# Tuning a minibinder against a DUF1997 domain

The target was a DUF1997 domain-containing protein from Planctomycetota.

Target sequence: MRRRPPRNHRPSPTTRIEGSDQSPPSFAYDLRFMSNHEPFNGIEILKASPRRVHEFLVNLEELVKIVPGLVKSERTSDDTVKTTVRPGFSFIRTNLKQDFTLVEHVPHERVIIDVHAKGIGTAFSVKSTMDLSPHEDGESTKLQWEAEIMKMTGLVAALGTTIIRSAADQVIKQGFEAMRIAIDEQEDKTSA

Starting binder: ESIEEIIKEMLEYLKEKSGGEDDEEVEEMKEEVKEAMEKHENDPEKLLKSVLKILFKFKEKFKSPNTLLAFVSVVFNIAILIEEASQ

Predicted starting complex, target first:
Amino acid sequence: MRRRPPRNHRPSPTTRIEGSDQSPPSFAYDLRFMSNHEPFNGIEILKASPRRVHEFLVNLEELVKIVPGLVKSERTSDDTVKTTVRPGFSFIRTNLKQDFTLVEHVPHERVIIDVHAKGIGTAFSVKSTMDLSPHEDGESTKLQWEAEIMKMTGLVAALGTTIIRSAADQVIKQGFEAMRIAIDEQEDKTSA
Amino acid sequence: ESIEEIIKEMLEYLKEKSGGEDDEEVEEMKEEVKEAMEKHENDPEKLLKSVLKILFKFKEKFKSPNTLLAFVSVVFNIAILIEEASQ
């Protein structure tokens, strides 16, 4: 068994927010090594072939439409879409800006997307790897996903891994539910 | 509106999203925020900073995922308001 690192790592706030006297950035560094952690992965079964799922995932302009609270989006290159999102709280006054980049794809088998987000007093980067395989008779897809936080700064790092993982898990579950609905709607349209 | 009204709205949002699972912890935090509002009645920047310290005091006391997601949102908005007040 490997070691069990302590969970009490807090980076210092960046400005006049002096809520903590702990300053080492090792917390953010530990998160990058934590790419092997179980809470940031999962499996989804989608009622579409791997080809159709892959087509959905690599079409970033359509993919970002499932993001809750999308205010606007803009394609900035062949493999990058920029979004402006208002987090799903009606009294929140801030927007989150995200860059979605299609880093790599293997037709019908794998899609890798980087998300760099900033706003809400922080910046962070996430690499999402989605591996696709036929499920049962090939009319369905088994999607194995892994999300790896590549960078966390500011308040996200100060809040700590346990809290951020719980919040991220909720957001990720909401995202995959939205994707399932969108793909199901595409399949209904093609059968008409 | 006033900073105090915004803080009250954020805390009501957090209580609403807790759904009863973290009620004791949410109410304890709200009482500390109420004391900070009385103490810093004339100083919105000090109030916001005091509220942020209180929020960080409670960050490991919540258990429900819905409470934690709402709590994270509140922390971000308080921090942004602090930056705006200091500019």

Every structure and outcome here reflects a computed view of the interface, not a laboratory measurement.

## 1. K49E/S86R

The K49E/S86R mutant was predicted to bind better than the starting design. Binder position 49, in helix 3, had no stable target contact before or after. In helix 4, R86 reached farther than serine, just grazing target D21 and L155. The binder also shifted, bringing its L52 against target L155 while its F56 left that residue. Neither replacement could be credited alone, and both passed into the working design.

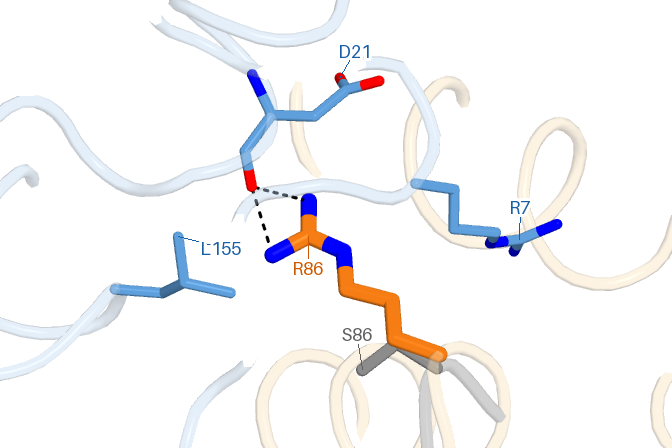
S86R near target R7, D21 and L155, with the old side chain gray, the new one orange and target residues blue. Each close-up shows one of several predicted models, with close polar atoms joined by dashes; the discussion ignores those that don't recur across predictions.

## 2. E9Q/L69F

With E9Q/L69F, modelled binding fell sharply, and no reliable placement of the binder emerged. E9, in helix 1, had formed a salt bridge with target R93, while L69, in helix 4, had nestled among target F89, A167, Q170 and V171. Losing the charge or crowding that site with a ring could each have been responsible.

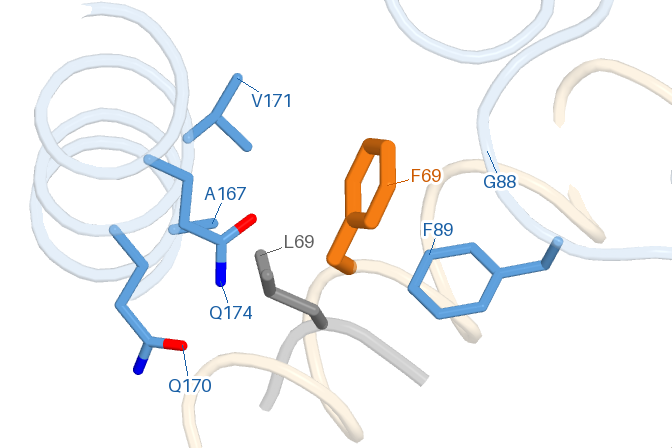
L69F amid target F89, A167, Q170 and V171.

## 3. F56K/K59I

F56K/K59I appeared to impair predicted binding severely, leaving the docking uncertain. In helix 3, F56 had covered target A158 and L159, while K59 had hydrogen-bonded to the backbone of target L159 and leaned on I163. The pair put a charge against a nonpolar patch and removed a hydrogen-bond donor, both plausible costs.

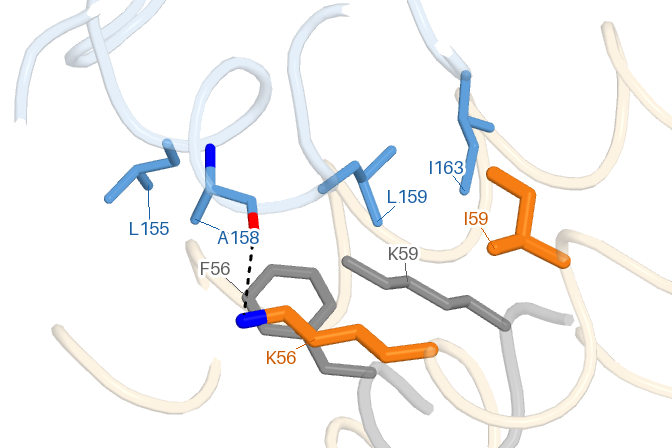
F56K/K59I beside target L155, A158, L159 and I163.

## 4. V75Q

The V75Q mutant performed far worse than the working design in the prediction, with no convincing bound arrangement. V75, in helix 4, had rested against target L159. Glutamine is longer and its amide needs hydrogen-bond partners, which a leucine side chain cannot supply. This lone replacement suggested a need for a compact, nonpolar residue here.

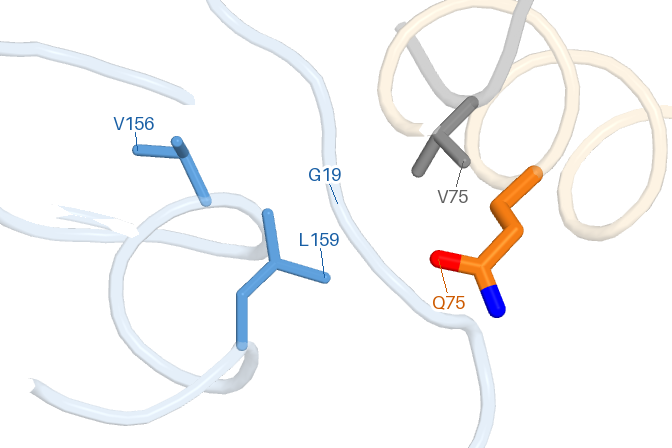
V75Q near target V156 and L159.

## 5. A79R/E84D

When A79R/E84D was tried, computed binding dropped steeply and the complex became ill-defined. Both positions lay in helix 4, where A79 had sat against target L155 and E84 had only brushed target I120. A long, charged arginine in the alanine's space seemed the likelier problem, though the shortened acid was not tested separately.

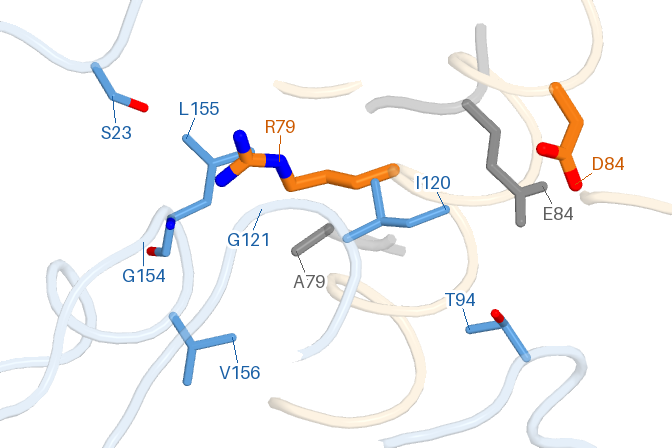
A79R/E84D with target T94, I120, L155 and V156.

## 6. E1V/F76Y

E1V/F76Y appeared to weaken modelled binding greatly, and the binder could not be placed with confidence. E1, at the binder's N-terminus, had made a salt bridge with target R93, which valine could not form. F76, in helix 4, had touched target V156, and tyrosine may have pushed a hydroxyl into nonpolar surroundings.

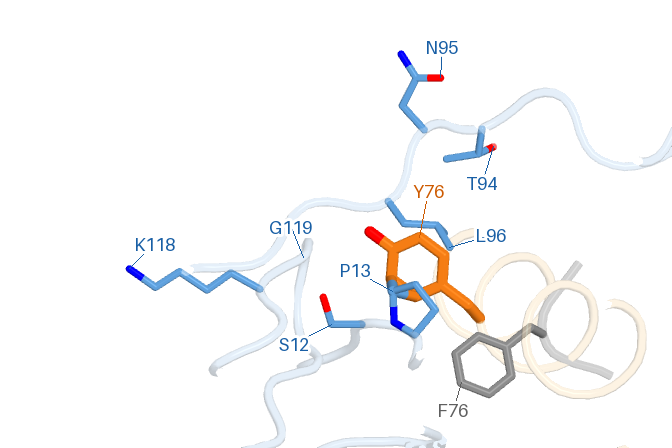
F76Y with target T94, N95, L96 and K118.

## 7. E1I/I80F

Against the target, E1I/I80F was predicted to fare much worse than the working design, again without a dependable docking. The terminal E1 once more lost the charge that had paired with target R93. I80, in helix 4, had lain against target T94, where a rigid ring may not have fitted. The shared loss of E1 made it a suspect in this mutant and the previous one, without proving its role.

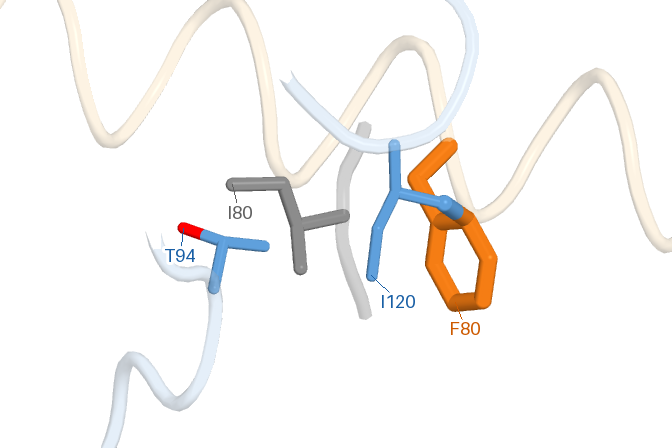
I80F beside target T94 and I120.

## 8. L69E

With L69E, predicted binding held steady. In helix 4, glutamate kept the leucine's contacts with target Q170 and V171, gave up F89 and A167, and added a hydrogen bond to Q174 as the binder shifted. The site apparently bordered enough polar surface for a hydrogen bond to offset lost packing. The working design kept L69.

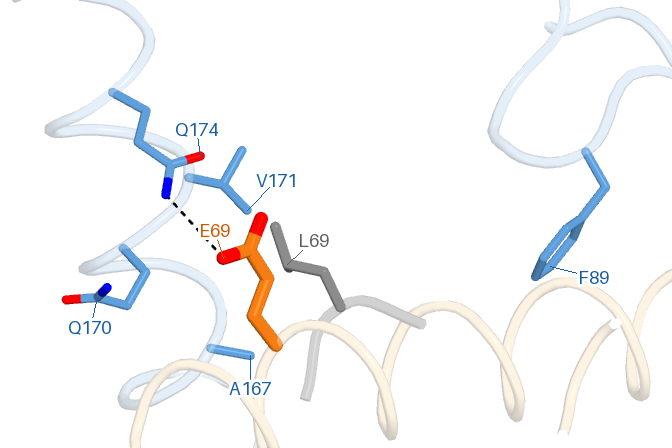
L69E among target F89, A167, Q170, V171 and Q174.

## 9. V72K/S73N

V72K/S73N appeared to damage computed binding badly, and no trustworthy complex formed. In helix 4, V72 had fitted against target L159 and A167, and S73 against target F89. Burying a lysine charge on that nonpolar face was a likely penalty, although the larger polar asparagine may have contributed.

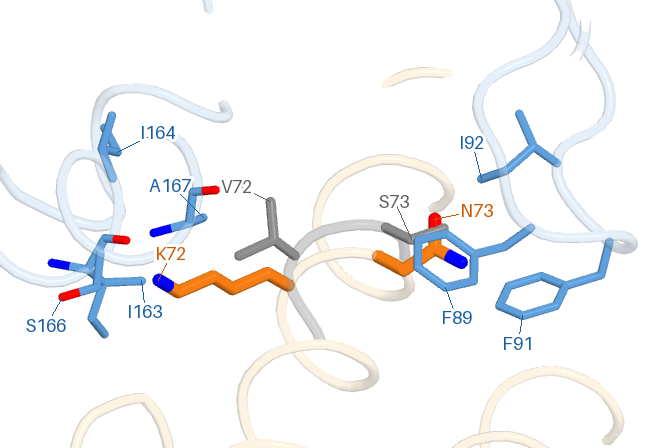
V72K/S73N near target F89, F91, I163 and A167.

## 10. E45R/Q87M

The E45R/Q87M mutant was predicted to perform on par with the working design. Position 45, in helix 3, made no lasting target contact with either charge. At the binder's C-terminus, methionine settled against target I120, which glutamine had merely skimmed, and the binder moved. Extra packing at a chain end may have been worth little, and neither replacement was kept.

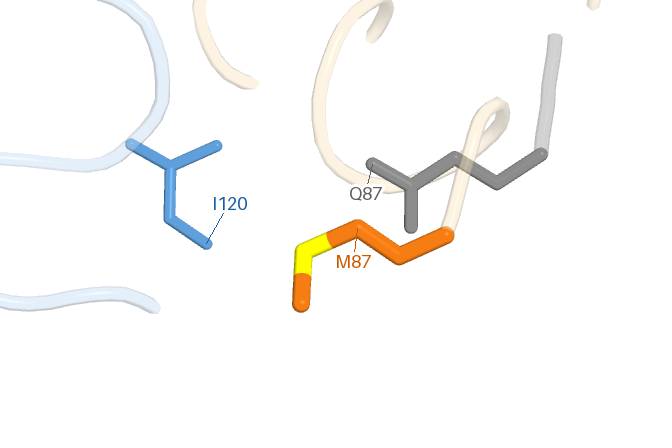
Q87M beside target I120.

## 11. A70I/A79L

On trying A70I/A79L, the model indicated weaker binding. Both helix 4 positions gained contact: I70 met target F89 and F91, where alanine had hardly reached F89, and L79 added target V156 to L155. However, binder L52 and I82 both lost target L155. The extra bulk may have displaced useful packing nearby, so the alanines stayed.

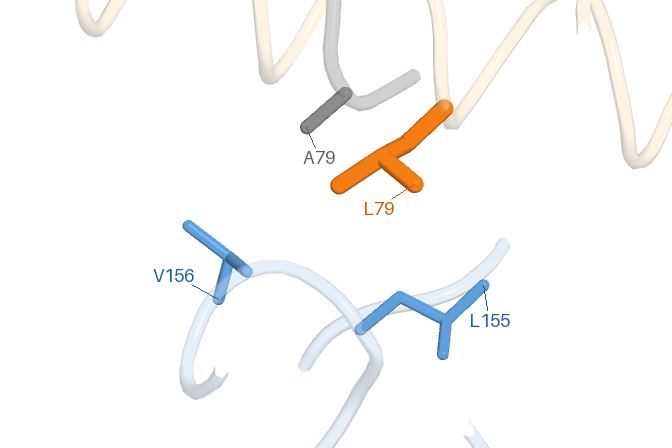
A79L against target L155 and V156.

## 12. L69D/E83D

L69D/E83D appeared to reduce predicted binding drastically, with no clear docking. In helix 4, L69 had contacted target F89, A167, Q170 and V171, and E83 had lain along target I120 and G121. Because glutamate had been tolerated at 69, negative charge alone was a poor explanation. Aspartate may have been too short to pack or to reach target Q174, or shortening E83 may have mattered.

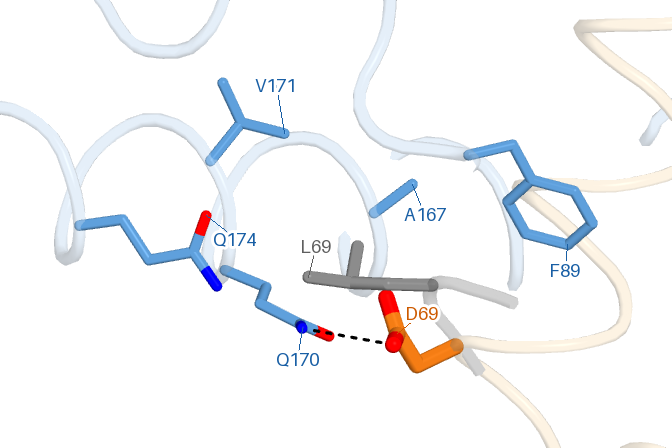
L69D among target F89, A167, Q170, V171 and Q174.

## 13. I82M

The I82M mutant was modelled as a poorer binder than the working design and was set aside. Both isoleucine and methionine at this helix 4 position touched target L155, so the contacts did not explain the decline.

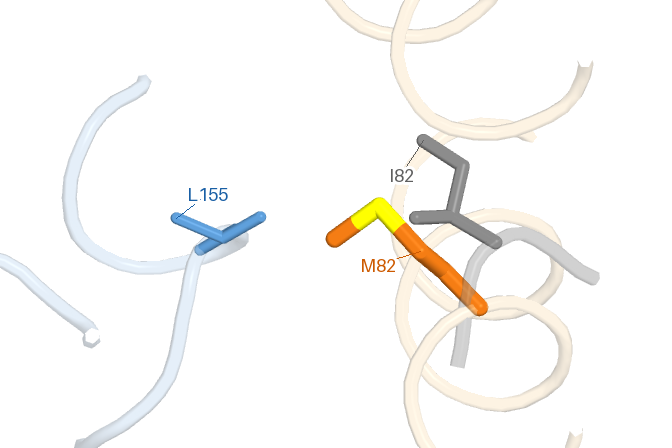
I82M next to target L155.

## 14. S73I

With S73I, predicted binding rose. Serine in helix 4 had met only target F89, whereas isoleucine spanned F89 and F91, a nonpolar side chain presumably suiting these aromatic loop residues better. As the binder shifted, its V75 gained target V156 and its P65 made a backbone hydrogen bond to target Q170, though its L68 lost target S166 and A167. S73I joined the working design.

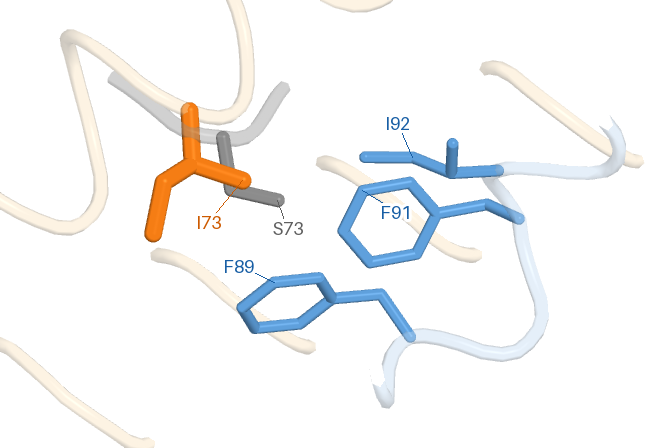
S73I with target F89, F91 and I92.

## 15. N77L

N77L appeared to impair modelled binding heavily. N77, in helix 4, had touched target F91 and I92 and hydrogen-bonded to the F91 backbone. Leucine lost that bond and lay against target P87, F89 and I92, while binder L69 lost target A167 and Q170. Even a loop rich in nonpolar side chains exposes polar backbone groups, and the small amide probably matched this spot better. N77 was retained.

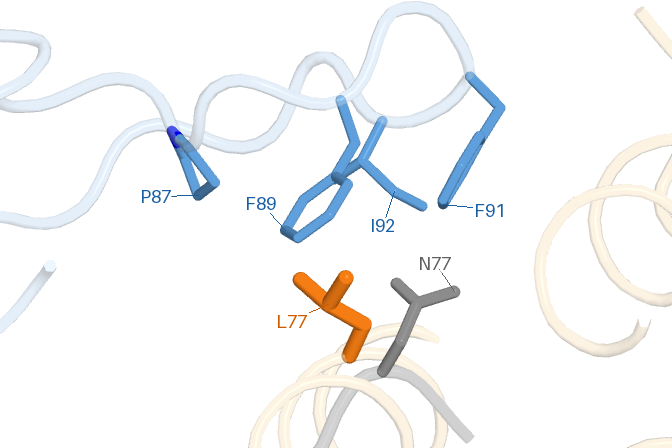
N77L beside target P87, F89, F91 and I92.

## 16. K53R/F76A

Against the target, K53R/F76A was predicted to outperform the working design. Position 53, in helix 3, had no persistent target contact either way. In helix 4, F76 had pressed on target I92, T122 and V156, whereas alanine only grazed I120, G121 and V156. Binder I82 and E83 gained target F27, and binder L68 gained target I163. Removing the ring may have let the helix seat better, though F76A was not tested alone. Both replacements were carried forward.

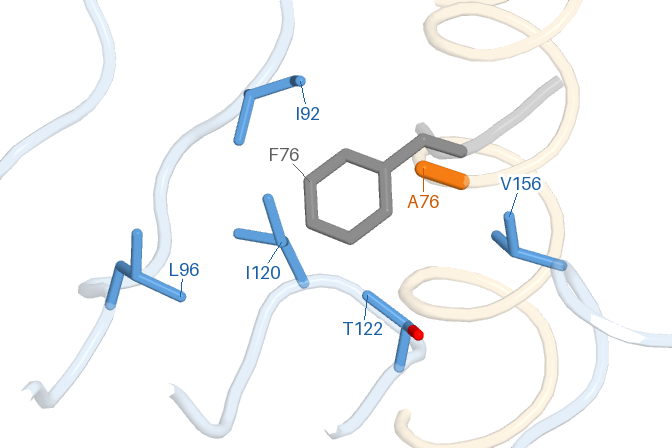
F76A with target I92, I120, T122 and V156.

## 17. M10I

After M10I, computed binding dropped. This helix 1 position still touched target F91, but binder I73 lost F91 and binder F56 lost target P25. Flexible methionine may have accommodated the neighbouring packing better than branched isoleucine, and it was kept.

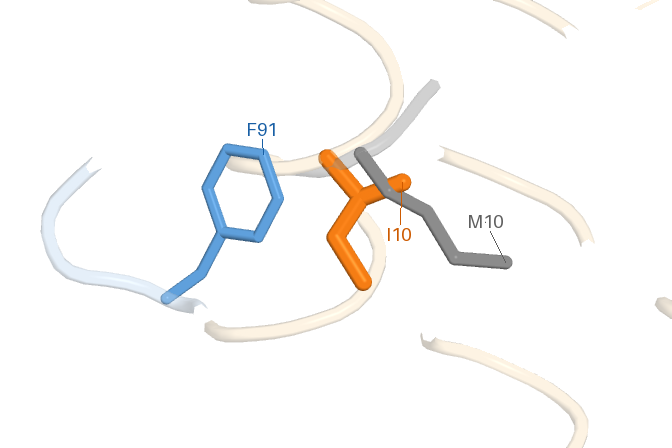
M10I against target F91.

## 18. E9M/N77K

E9M/N77K appeared to cut predicted binding sharply, leaving no credible docking. E9, in helix 1, had lain against target F91, and N77, in helix 4, against target F91 and I92. A long, charged lysine may have fitted this loop poorly, consistent with the earlier sensitivity of position 77, but E9M could have shared the cost.

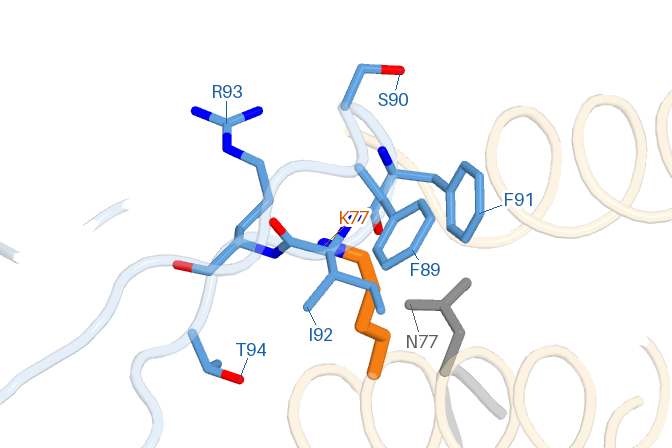
N77K near target F89, F91, I92 and R93.

## The resulting design

The best design was mutant 16, carrying K49E/K53R/S73I/F76A/S86R. It was predicted to bind far better than the starting binder, with a confidently modelled interface.

Final sequence: ESIEEIIKEMLEYLKEKSGGEDDEEVEEMKEEVKEAMEKHENDPEKLLESVLRILFKFKEKFKSPNTLLAFVIVVANIAILIEEARQ

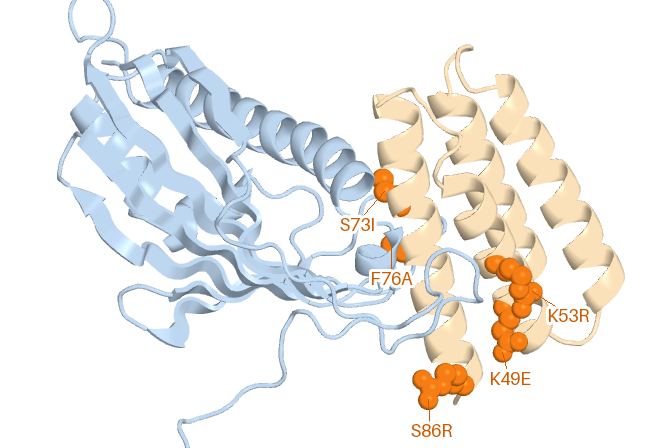
The final complex, with the target pale blue, the binder pale orange and side chains that differ from the start as orange spheres.

## What this target wants from a binder

The predictions favored a largely nonpolar face on binder helices 3 and 4, laid against the helical target surface from L155 to V171. Binder L52, F56, L68, L69, F71, V72, V75 and A79 carried this packing, with K59 lying along target L159 and I163. Position 75 favored valine over a longer polar residue, while 69 tolerated glutamate, which could reach target Q174.

At the target's F89–R93 loop, the predictions favored isoleucine at binder position 73, methionine at 10 and the small polar asparagine at 77. Binder E9 and Y13 also lined this loop, and E1 paired with target R93. Toward the end of helix 4, isoleucine was preferred to methionine at 82, which joined E83 and R86 against target F27.

The predictions argued against placing charges on the nonpolar face at binder positions 56, 72 and 79, and against adding bulk merely to gain contact. Small residues at 70, 76 and 79 and the acids at 1 and 9 looked worth keeping, although the evidence for all these positions came from paired replacements and remained tentative.